The binder covers a patch of β-strands and neighbouring loops on a catechol 2,3-dioxygenase-like enzyme of the lactoylglutathione lyase family. This surface mixes aromatic and aliphatic side chains with charged groups and exposed backbone. All structures and binding effects described here come from computation, not measurement.

Target sequence: MSTPQEDQGGATEVVKEPTTLLKLEVVVIPVADVDRALRFYQGLGWRLDADYEAGPKFRIVQLTPPGSACSIHLGRGLTPAAPGTAQGTYLVVSNIDQARADLISRGVEVSEVYHNVYDTGDQERVDGPAPDRRSYASFASFTDPDGNGWLLQEVKERQPGR

Starting binder: SRLAAKLSLAMQNLVTMATRADSPEAEEPLRRQLKYIESLAQELKRRFGDLDAIEIYKHGQKVFREAVDRVR

Computed backbone of the complex, before any changes:
């Protein structure tokens, strides 16, 4: 784990180079009440990796969704973002009906399953899973106690490279 | 302040590195990150009297020790 900055500082764009691999590693989820948020995410079965508190102004909690290489950070003093403002983050599931039922069994309010159609000139949300149940096409949503939004997306088989 | 934001990000990075550490080779990068955190915390204390920054550094020491002990 060396710093890449000093060893390989070649010219940035004389020639197109292969794309450097990038991985989402950690996402900060802004919350107002760290203990309430911790209970919520731990109650979903997410693994608690770390919880360090250094006085009243700093706390960092790391949780990892089952099967994910990406983790979330909750806490105090981690981000200037207002609590509840994280939106548009996807959790991929292999069976959205089962994932929805599991979340509901854990006390989470989850939307009905829906899909999108485009036959009216724009995107339209329609109740129910995509009729053909193709991957990437069926969704549900929920929020944490601060209003941070999560989307479930059903993926049964992945596109190449995904 | 900018310096306090740097300390927060440095601690977030330390926790990420520590929880991903899977071999003794992680010790040197973790130690470097901890020394960086120490430097930020000492500067915040020196310039602003920020004792919360020193407490953050102390918890960074704990993060480091736990990770190193785990991968030894």
């Amino acid at each position: 784990m060396s710093t890449p900055q000093e060893d390989q500082g070649g010219a940035t764009e004389v020639v197109k180079e292969p794309t450097t691999l990038l991985k989402l590693e950690v996402v900060v989820i802004p919350v107002a009440d760290v203990d309430r948020a911790l209970r919520f995410y731990q109650g979903l079965g997410w693994r608690l990796d770390a919880d360090y508190e250094a006085g009243p102004k700093f706390r960092i909690v790391q949780l990892t969704p089952p099967g994910s290489a990406c983790s979330i950070h909750l806490g105090r003093g981690l981000t200037p973002a207002a609590p509840g403002t994280a939106q548009g983050t996807y959790l991929v599931v292999s069976n959205i009906d089962q994932a929805r039922a599991d979340l509901i069994s854990r006390g989470v309010e989850v939307s009905e399953v829906y899909h999108n159609v485009y036959d009216t000139g724009d995107q339209e949300r329609v109740d129910g899973p995509a009729p053909d149940r193709r991957s990437y096409a069926s969704f549900a949503s929920f929020t944490d106690p601060d209003g941070n939004g999560w989307l479930l997306q059903e993926v049964k088989e992945r596109q190449p490279g995904r | 302040s900018r310096l306090a934001a740097k300390l927060s990000l440095a601690m977030q990075n330390l926790v990420t590195m520590a929880t991903r550490a899977d071999s003794p080779e992680a010790e040197e990068p973790l130690r470097r990150q901890l020394k960086y955190i120490e430097s930020l915390a000492q500067e915040l204390k020196r310039r602003f009297g920020d004792l919360d920054a020193i407490e953050i550094y102390k918890h960074g020491q704990k993060v480091f020790r736990e990770a190193v002990d785990r991968v030894r």

The binder is a three-helix miniprotein of 72 residues. Helix 1 runs from the target's Gly77 and Leu78, across Ile60 and Val26, to Glu25. Helix 3 lies along the target segment from Tyr52 to Phe58. Each variant is built on the current lead, initially the starting binder, and compared with it. Residues belong to the binder unless assigned to the target.

## Variant 1: M11Q, T19P, D52Y

All three substitutions fall at the interface. Met11 rests against target Phe58, Thr19 hydrogen-bonds to target Gln62, and Asp52 forms a salt bridge with target Lys57. The variant is far less likely to bind, by the model, and is dropped. No reliable bound structure emerges. Proline may distort helix 1, glutamine makes a greasy contact polar, and tyrosine removes a charge, so any of them could be responsible.

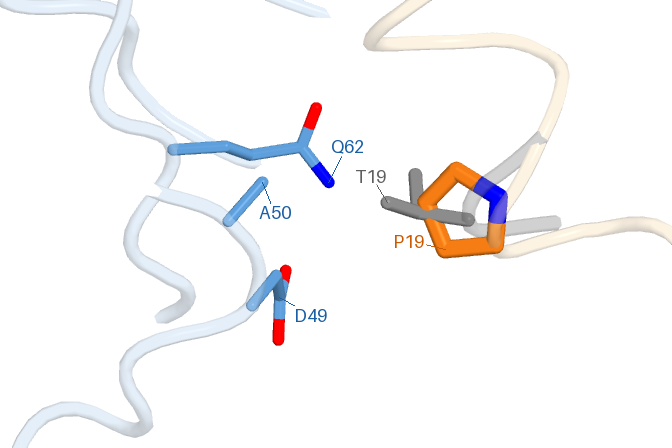
T19P laid onto the earlier pose near target Asp49, Ala50 and Gln62, with the old side chain gray, the new one orange and target residues blue. The close-ups each come from a single predicted structure, whose polar contacts are dashed; only those that persist from model to model count as bonds in the text.

## Variant 2: P29K, D52I, E55M

Pro29, in helix 2, has no lasting target contact, while Asp52 pairs with target Lys57 and Glu55 leans on target Ala54. By the model, binding becomes much less likely, so the starting binder stays. The variant cannot be placed with confidence. One plausible cause is that isoleucine offers the lysine no countercharge.

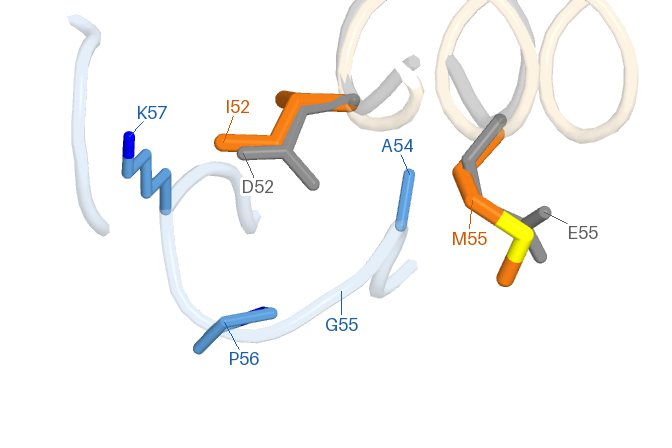
D52I and E55M laid onto the earlier pose, beside target Ala54 through Lys57.

## Variant 3: T16V, Q42Y

Thr16 sits against target Val26, and Gln42, in helix 2, is outside the interface. This variant is predicted to bind more tightly and becomes the current lead. Val16 keeps the same partner, Tyr42 makes no regular contact, and Arg20 loses its packing against target Glu25 but retains their salt bridge. Exchanging a hydroxyl for a methyl may suit the nonpolar target Val26, though Tyr42 could contribute indirectly.

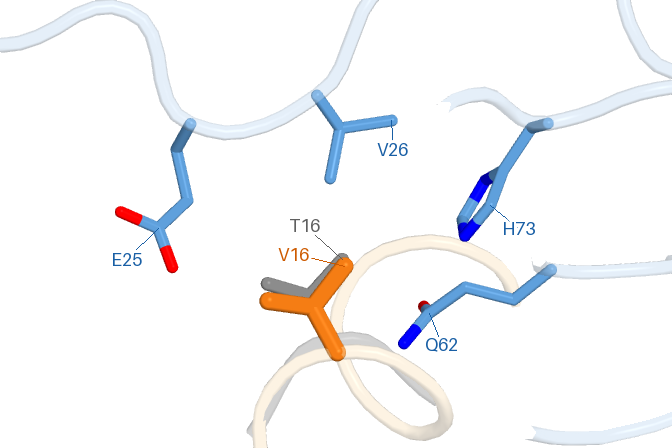
T16V among target Glu25, Val26, Gln62 and His73.

## Variant 4: S8A, R20Q, D52S

Ser8 hydrogen-bonds to the backbone of target Gly77, and Asp52 pairs with target Lys57. Arg20 forms a salt bridge with target Glu25 and hydrogen-bonds to target Ser71 and the backbone of target Glu25 and Ala69. The model finds this variant far less likely to bind, and it is discarded. Its placement is uncertain, plausibly because both salt bridges and the serine hydroxyl disappear together.

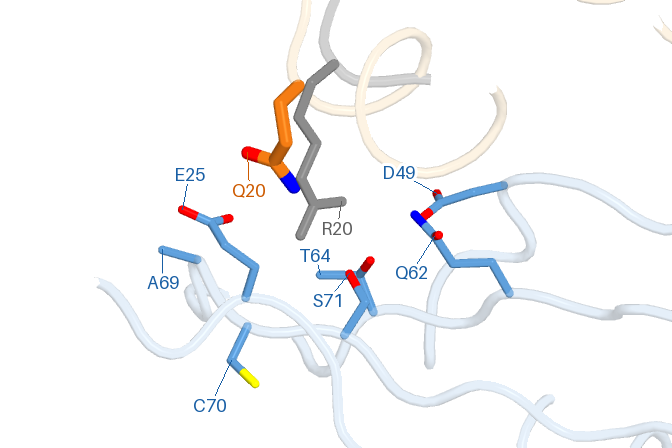
R20Q with target residues including Glu25, Ala69 and Ser71.

## Variant 5: V15A, R20Q, H59N

Val15 touches target Ile60 and Gln62, and Arg20 holds its network around target Glu25. His59 lies on target Glu53 and Ala54, hydrogen-bonding to the former's backbone. Binding is predicted to be weaker, leaving the current lead in place. The binder adopts a different pose: Ala15 meets target Phe58, Gln20 only grazes the surface, and Asn59 has no stable partner. The smaller side chains probably cannot hold the original arrangement.

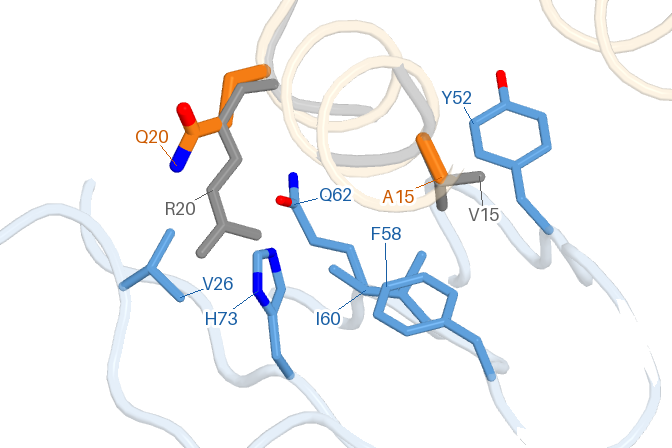
R20Q and V15A, with the old binder laid onto the new pose, near target Val26, Phe58, Ile60 and Gln62.

## Variant 6: V16T, E55K

Val16 contacts target Val26, and Glu55 contacts target Ala54. The variant is predicted to bind more weakly and is not kept. Thr16 still meets target Val26 and Arg20 regains its packing against target Glu25, but Lys55 hardly reaches the alanine. The cost could come from the restored hydroxyl, or from a positive charge near a largely acidic surface's one contacted lysine, target Lys57.

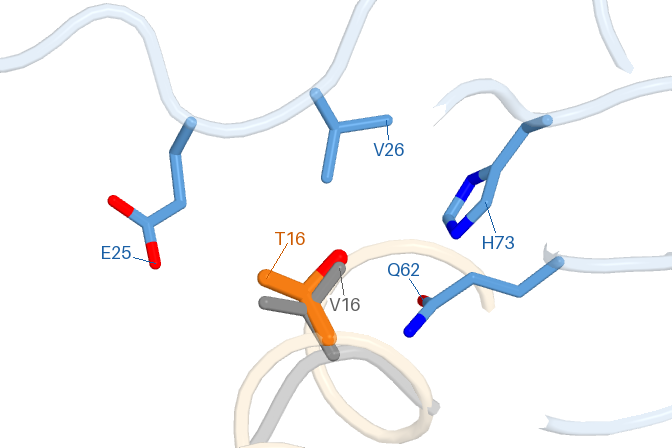
V16T beside target Glu25, Val26, Gln62 and His73.

## Variant 7: D52I, I56L, E66K

Along helix 3, Asp52 pairs with target Lys57, Ile56 nestles against target Ala54 and Phe58, and Glu66 hydrogen-bonds to target Tyr52. Binding is much less likely, by the model, and the current lead stands. There is no dependable complex to inspect. Losing both carboxylates may loosen the helix's hold, and leucine's different branching could add to that.

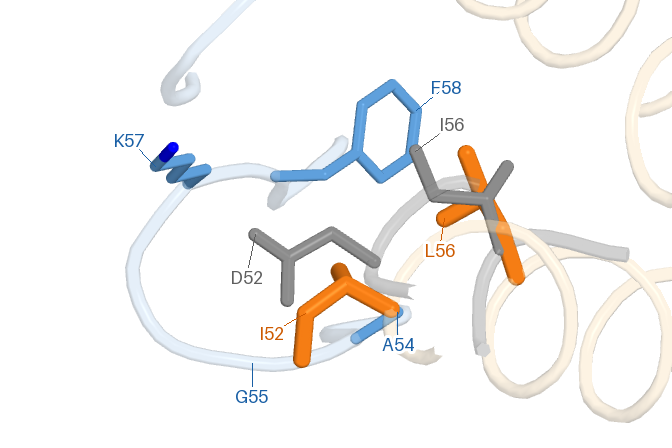
I56L and D52I near target Ala54, Lys57 and Phe58.

## Variant 8: V16T, I37V, H59V

Val16 lies against target Val26, Ile37 in helix 2 has no persistent target contact, and His59 engages target Glu53 and Ala54. Predicted to bind much more tightly, this variant takes over as the current lead.

Val59 gives up the backbone hydrogen bond and settles against target Tyr52 and Ala54. Lys62 now also rests on that tyrosine, Glu55 eases off the alanine, and Thr16 still touches target Val26. Better nonpolar cover of the tyrosine ring is an attractive explanation, especially as V16T accompanied a setback in variant 6, but H59V is not isolated from the other substitutions.

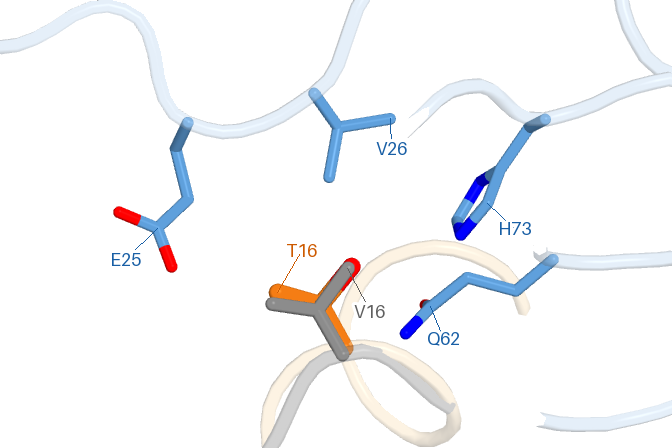
V16T with target Glu25, Val26, Gln62 and His73.

## Variant 9: M11F, F48Y, D69E

Met11 touches target Phe58, whereas Phe48 in helix 2 and Asp69 in helix 3 lack regular target contacts. The model predicts weaker binding, and nothing is carried forward. Phe11 reaches both target Phe58 and Ile60, and Glu55 returns to target Ala54. These added contacts do not explain the decline.

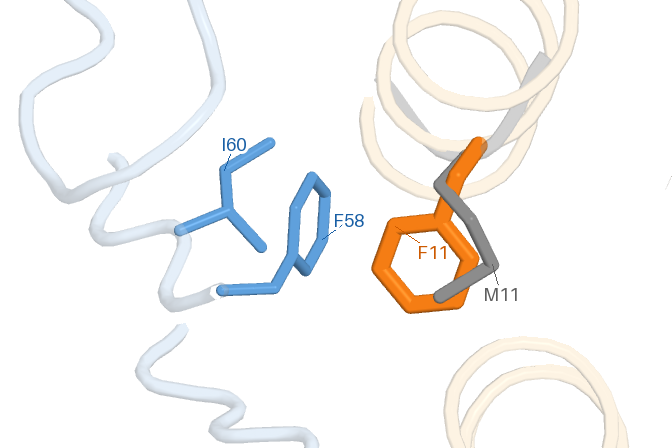
M11F next to target Phe58 and Ile60.

## Variant 10: M11F, E55A, V71I

Met11 rests on target Phe58, Glu55 only brushes target Ala54, and Val71 lies off the interface at the end of helix 3. This combination is predicted to bind more weakly and is set aside. Phe11 again spans target Phe58 and Ile60, while Ala55 remains marginal. Since variants 9 and 10 share M11F, a rigid ring may fit here less comfortably than flexible methionine.

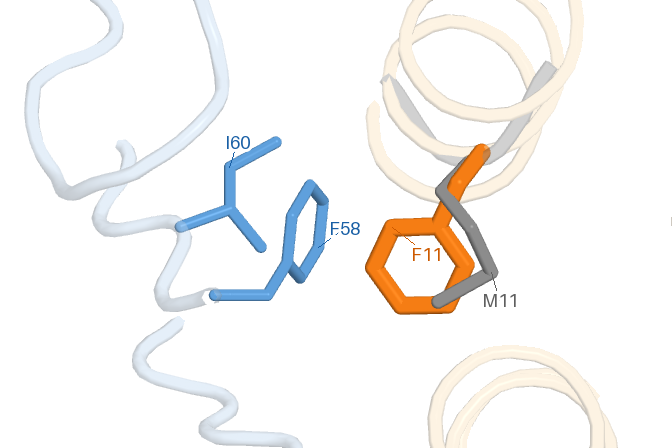
M11F with target Phe58 and Ile60.

## Variant 11: T16I, A26K, F48Y

Thr16 contacts target Val26, while Ala26 and Phe48 sit in helix 2 without lasting target partners. Tighter binding is predicted, and all three substitutions enter the current lead. Ile16 extends across target Glu25, Val26 and His73, although Gln12 loses touch with target Ile60. Lys26 and Tyr48 stay outside the interface. The larger hydrophobic side chain at position 16 probably fills this spot better, though indirect help from helix 2 is possible.

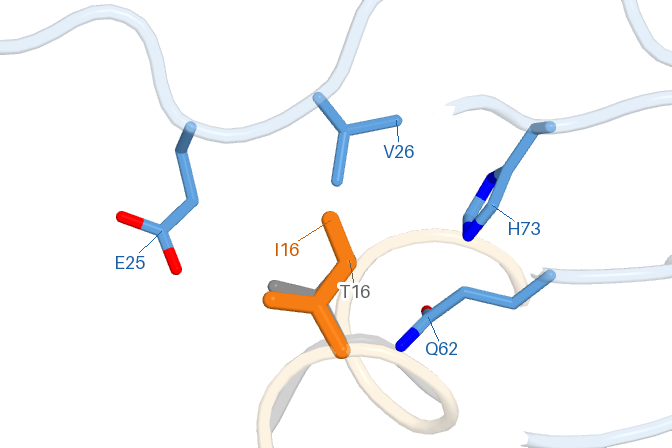
T16I among target Glu25, Val26, Gln62 and His73.

## Variant 12: M11A, I56M, V63M

Met11 and Ile56 share target Phe58, Ile56 also touches target Ala54, and Val63 lies on target Tyr52. The variant is predicted to bind far more weakly and is rejected. The new residues keep those partners, and Ala11 and Met56 add contacts with target Tyr52. However, Asp52 loses its salt bridge and Ile16 leaves target Glu25. Reshaping the hydrophobic centre may shift the helices enough to spoil contacts elsewhere.

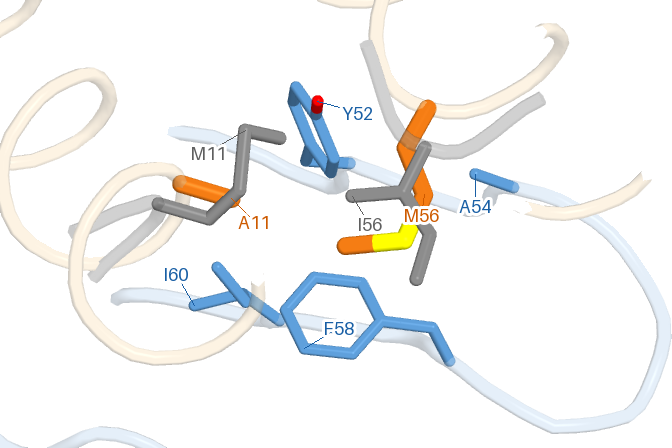
I56M and M11A near target Tyr52, Ala54, Phe58 and Ile60.

## Variant 13: R20I, E66W

Arg20 bonds to target Glu25, Ala69 and Ser71, and Glu66 hydrogen-bonds to target Tyr52. Predicted binding is much weaker, so the current lead is retained. Ile20 and Trp66 merely skim target Glu25 and Tyr52, respectively, and Lys62 comes off the tyrosine. The hydrophobic replacements apparently sacrifice polar bonds without gaining useful packing.

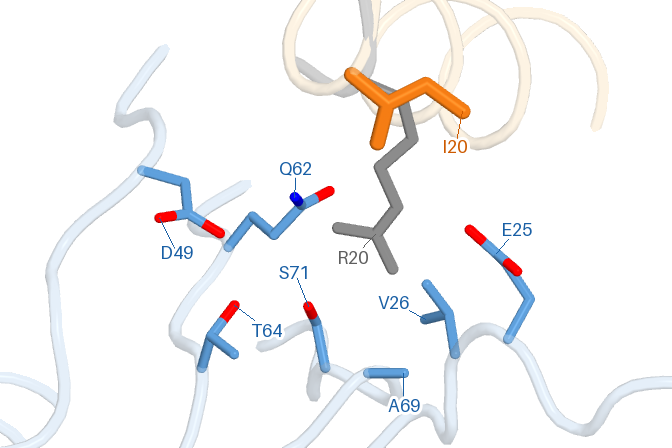
R20I with target residues including Glu25, Ala69 and Ser71.

## Variant 14: V15I, R20I

In helix 1, Val15 sits on target Ile60 and Arg20 reaches the polar site around target Glu25. The pair is predicted to bind far more weakly and goes no further. Ile15 adds target Tyr52, but Ile20 finds no stable partner. Thr19 also loses its packing with target Gln62, as does Lys62 with target Tyr52. The missing arginine, shared with variant 13, is the likeliest cause.

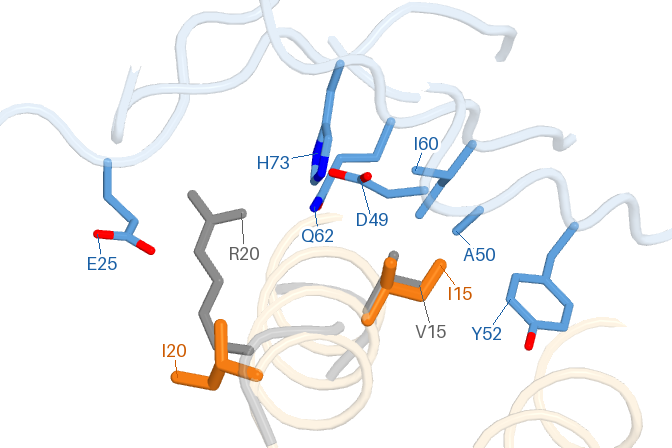
V15I and R20I near target Glu25, Tyr52, Ile60 and Gln62.

## Variant 15: I16V, D52E, E55D

Ile16 covers target Glu25, Val26 and His73, Asp52 pairs with target Lys57, and Glu55 scarcely meets target Ala54. Predicted binding is essentially unchanged, and the current lead stays. Val16 loses the histidine contact, Glu52 keeps the salt bridge while also lying against the lysine, and Asp55 remains peripheral. Preserving each residue's chemical character seems sufficient here, although small gains and losses may cancel.

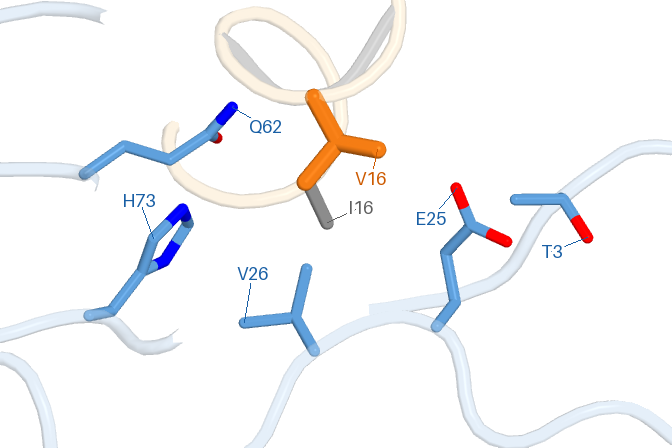
I16V with target residues including Glu25, Val26 and His73.

## Variant 16: T19N, R20T

Thr19 touches target Asp49 and hydrogen-bonds to target Gln62, next to Arg20 and its polar network. The model predicts much weaker binding, and neither substitution is kept. Asn19 retains only the aspartate contact, and Thr20 hardly reaches target Glu25. Short, neutral threonine presumably cannot stand in for arginine, and losing target Gln62 may compound the damage.

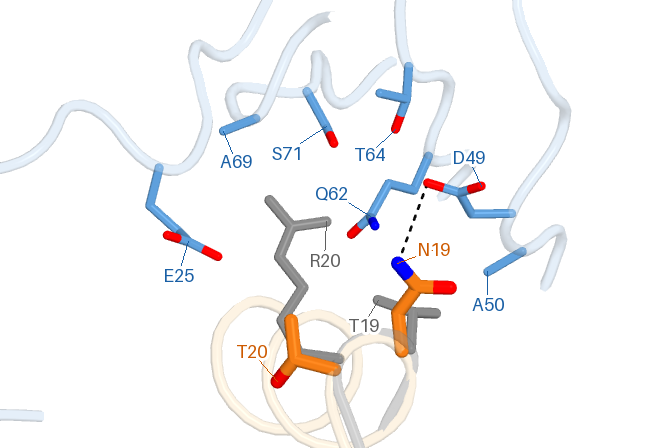
R20T and T19N near target Glu25, Asp49, Gln62 and Ser71.

## Variant 17: S8Q, M11E, I56S

Ser8 bonds to the backbone of target Gly77, Met11 meets target Phe58, and Ile56 lies on target Ala54 and Phe58. This variant is predicted to bind far more weakly and is dropped. Gln8 hydrogen-bonds to the backbone of target Gly77 and Leu78, and Glu11 to target Tyr52, but Ser56 makes little contact. Meanwhile Gln12 loses its bond to target Leu78, Asp52 its salt bridge, and Val59 its contact with target Ala54. The new hydrogen bonds probably cannot repay the cost of burying polar groups against a hydrophobic patch.

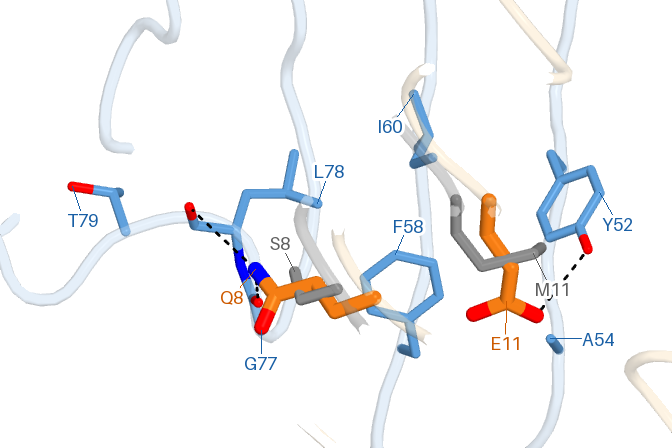
M11E and S8Q near target Tyr52, Phe58, Gly77 and Leu78.

## Variant 18: V15D, R20N, I56R

Val15 covers target Ile60, Arg20 pairs with target Glu25, and Ile56 contacts target Ala54 and Phe58. By the model, the variant is far less likely to bind, and the current lead remains. No trustworthy pose is found. Charges at two hydrophobic positions, together with the loss of arginine, probably undermine both contacting helices.

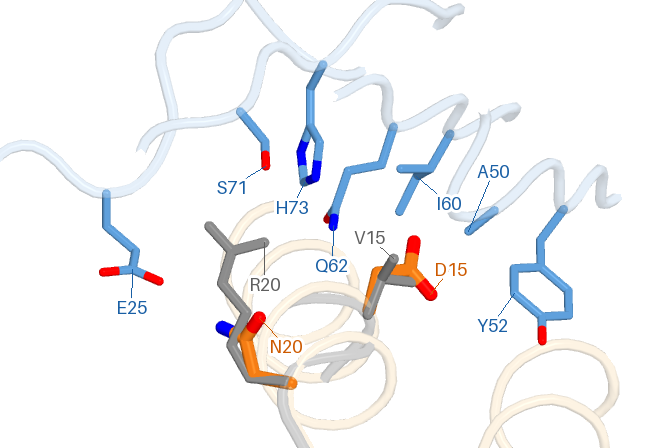
R20N and V15D laid onto the earlier pose, near target Glu25, Ile60, Gln62 and Ser71.

## The resulting design

The best design overall is variant 11, which is predicted to bind much more tightly than the starting binder and has a confidently modelled interface. It carries T16I, A26K, I37V, Q42Y, F48Y and H59V. Of these, only Ile16 and Val59 make lasting target contacts.

Final sequence: SRLAAKLSLAMQNLVIMATRADSPEKEEPLRRQLKYVESLAYELKRRYGDLDAIEIYKVGQKVFREAVDRVR

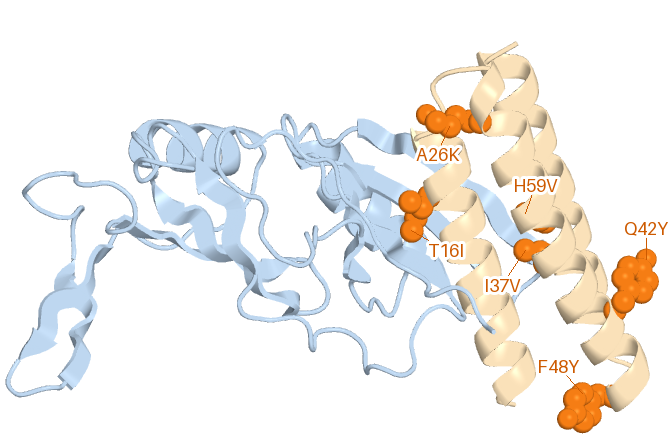
The whole final complex, with the target pale blue, the binder pale orange and side chains that differ from the start as orange spheres.

## What the predictions favor

Because substitutions always come in groups, preferences at single positions are inferences. The predictions favor an aliphatic centre: Met11 and Ile56 on target Phe58, Val15 on target Ile60, and Val59 and Val63 on target Tyr52. At position 16, over target Val26, isoleucine or valine appears preferable, although threonine is tolerated.

Around that centre, they favor a long, positive arginine at position 20 for target Glu25, Ala69 and Ser71, and aspartate or glutamate at position 52 for target Lys57. Ser8, Gln12, Thr19 and Glu66 supply further hydrogen bonds, and Lys62 helps cover target Tyr52.

They disfavor replacing Arg20, neutralizing position 52, putting proline within helix 1, placing phenylalanine at position 11, and introducing polar or charged side chains at positions 11, 15 and 56. Extra contacts do not appear to compensate when either salt bridge is lost.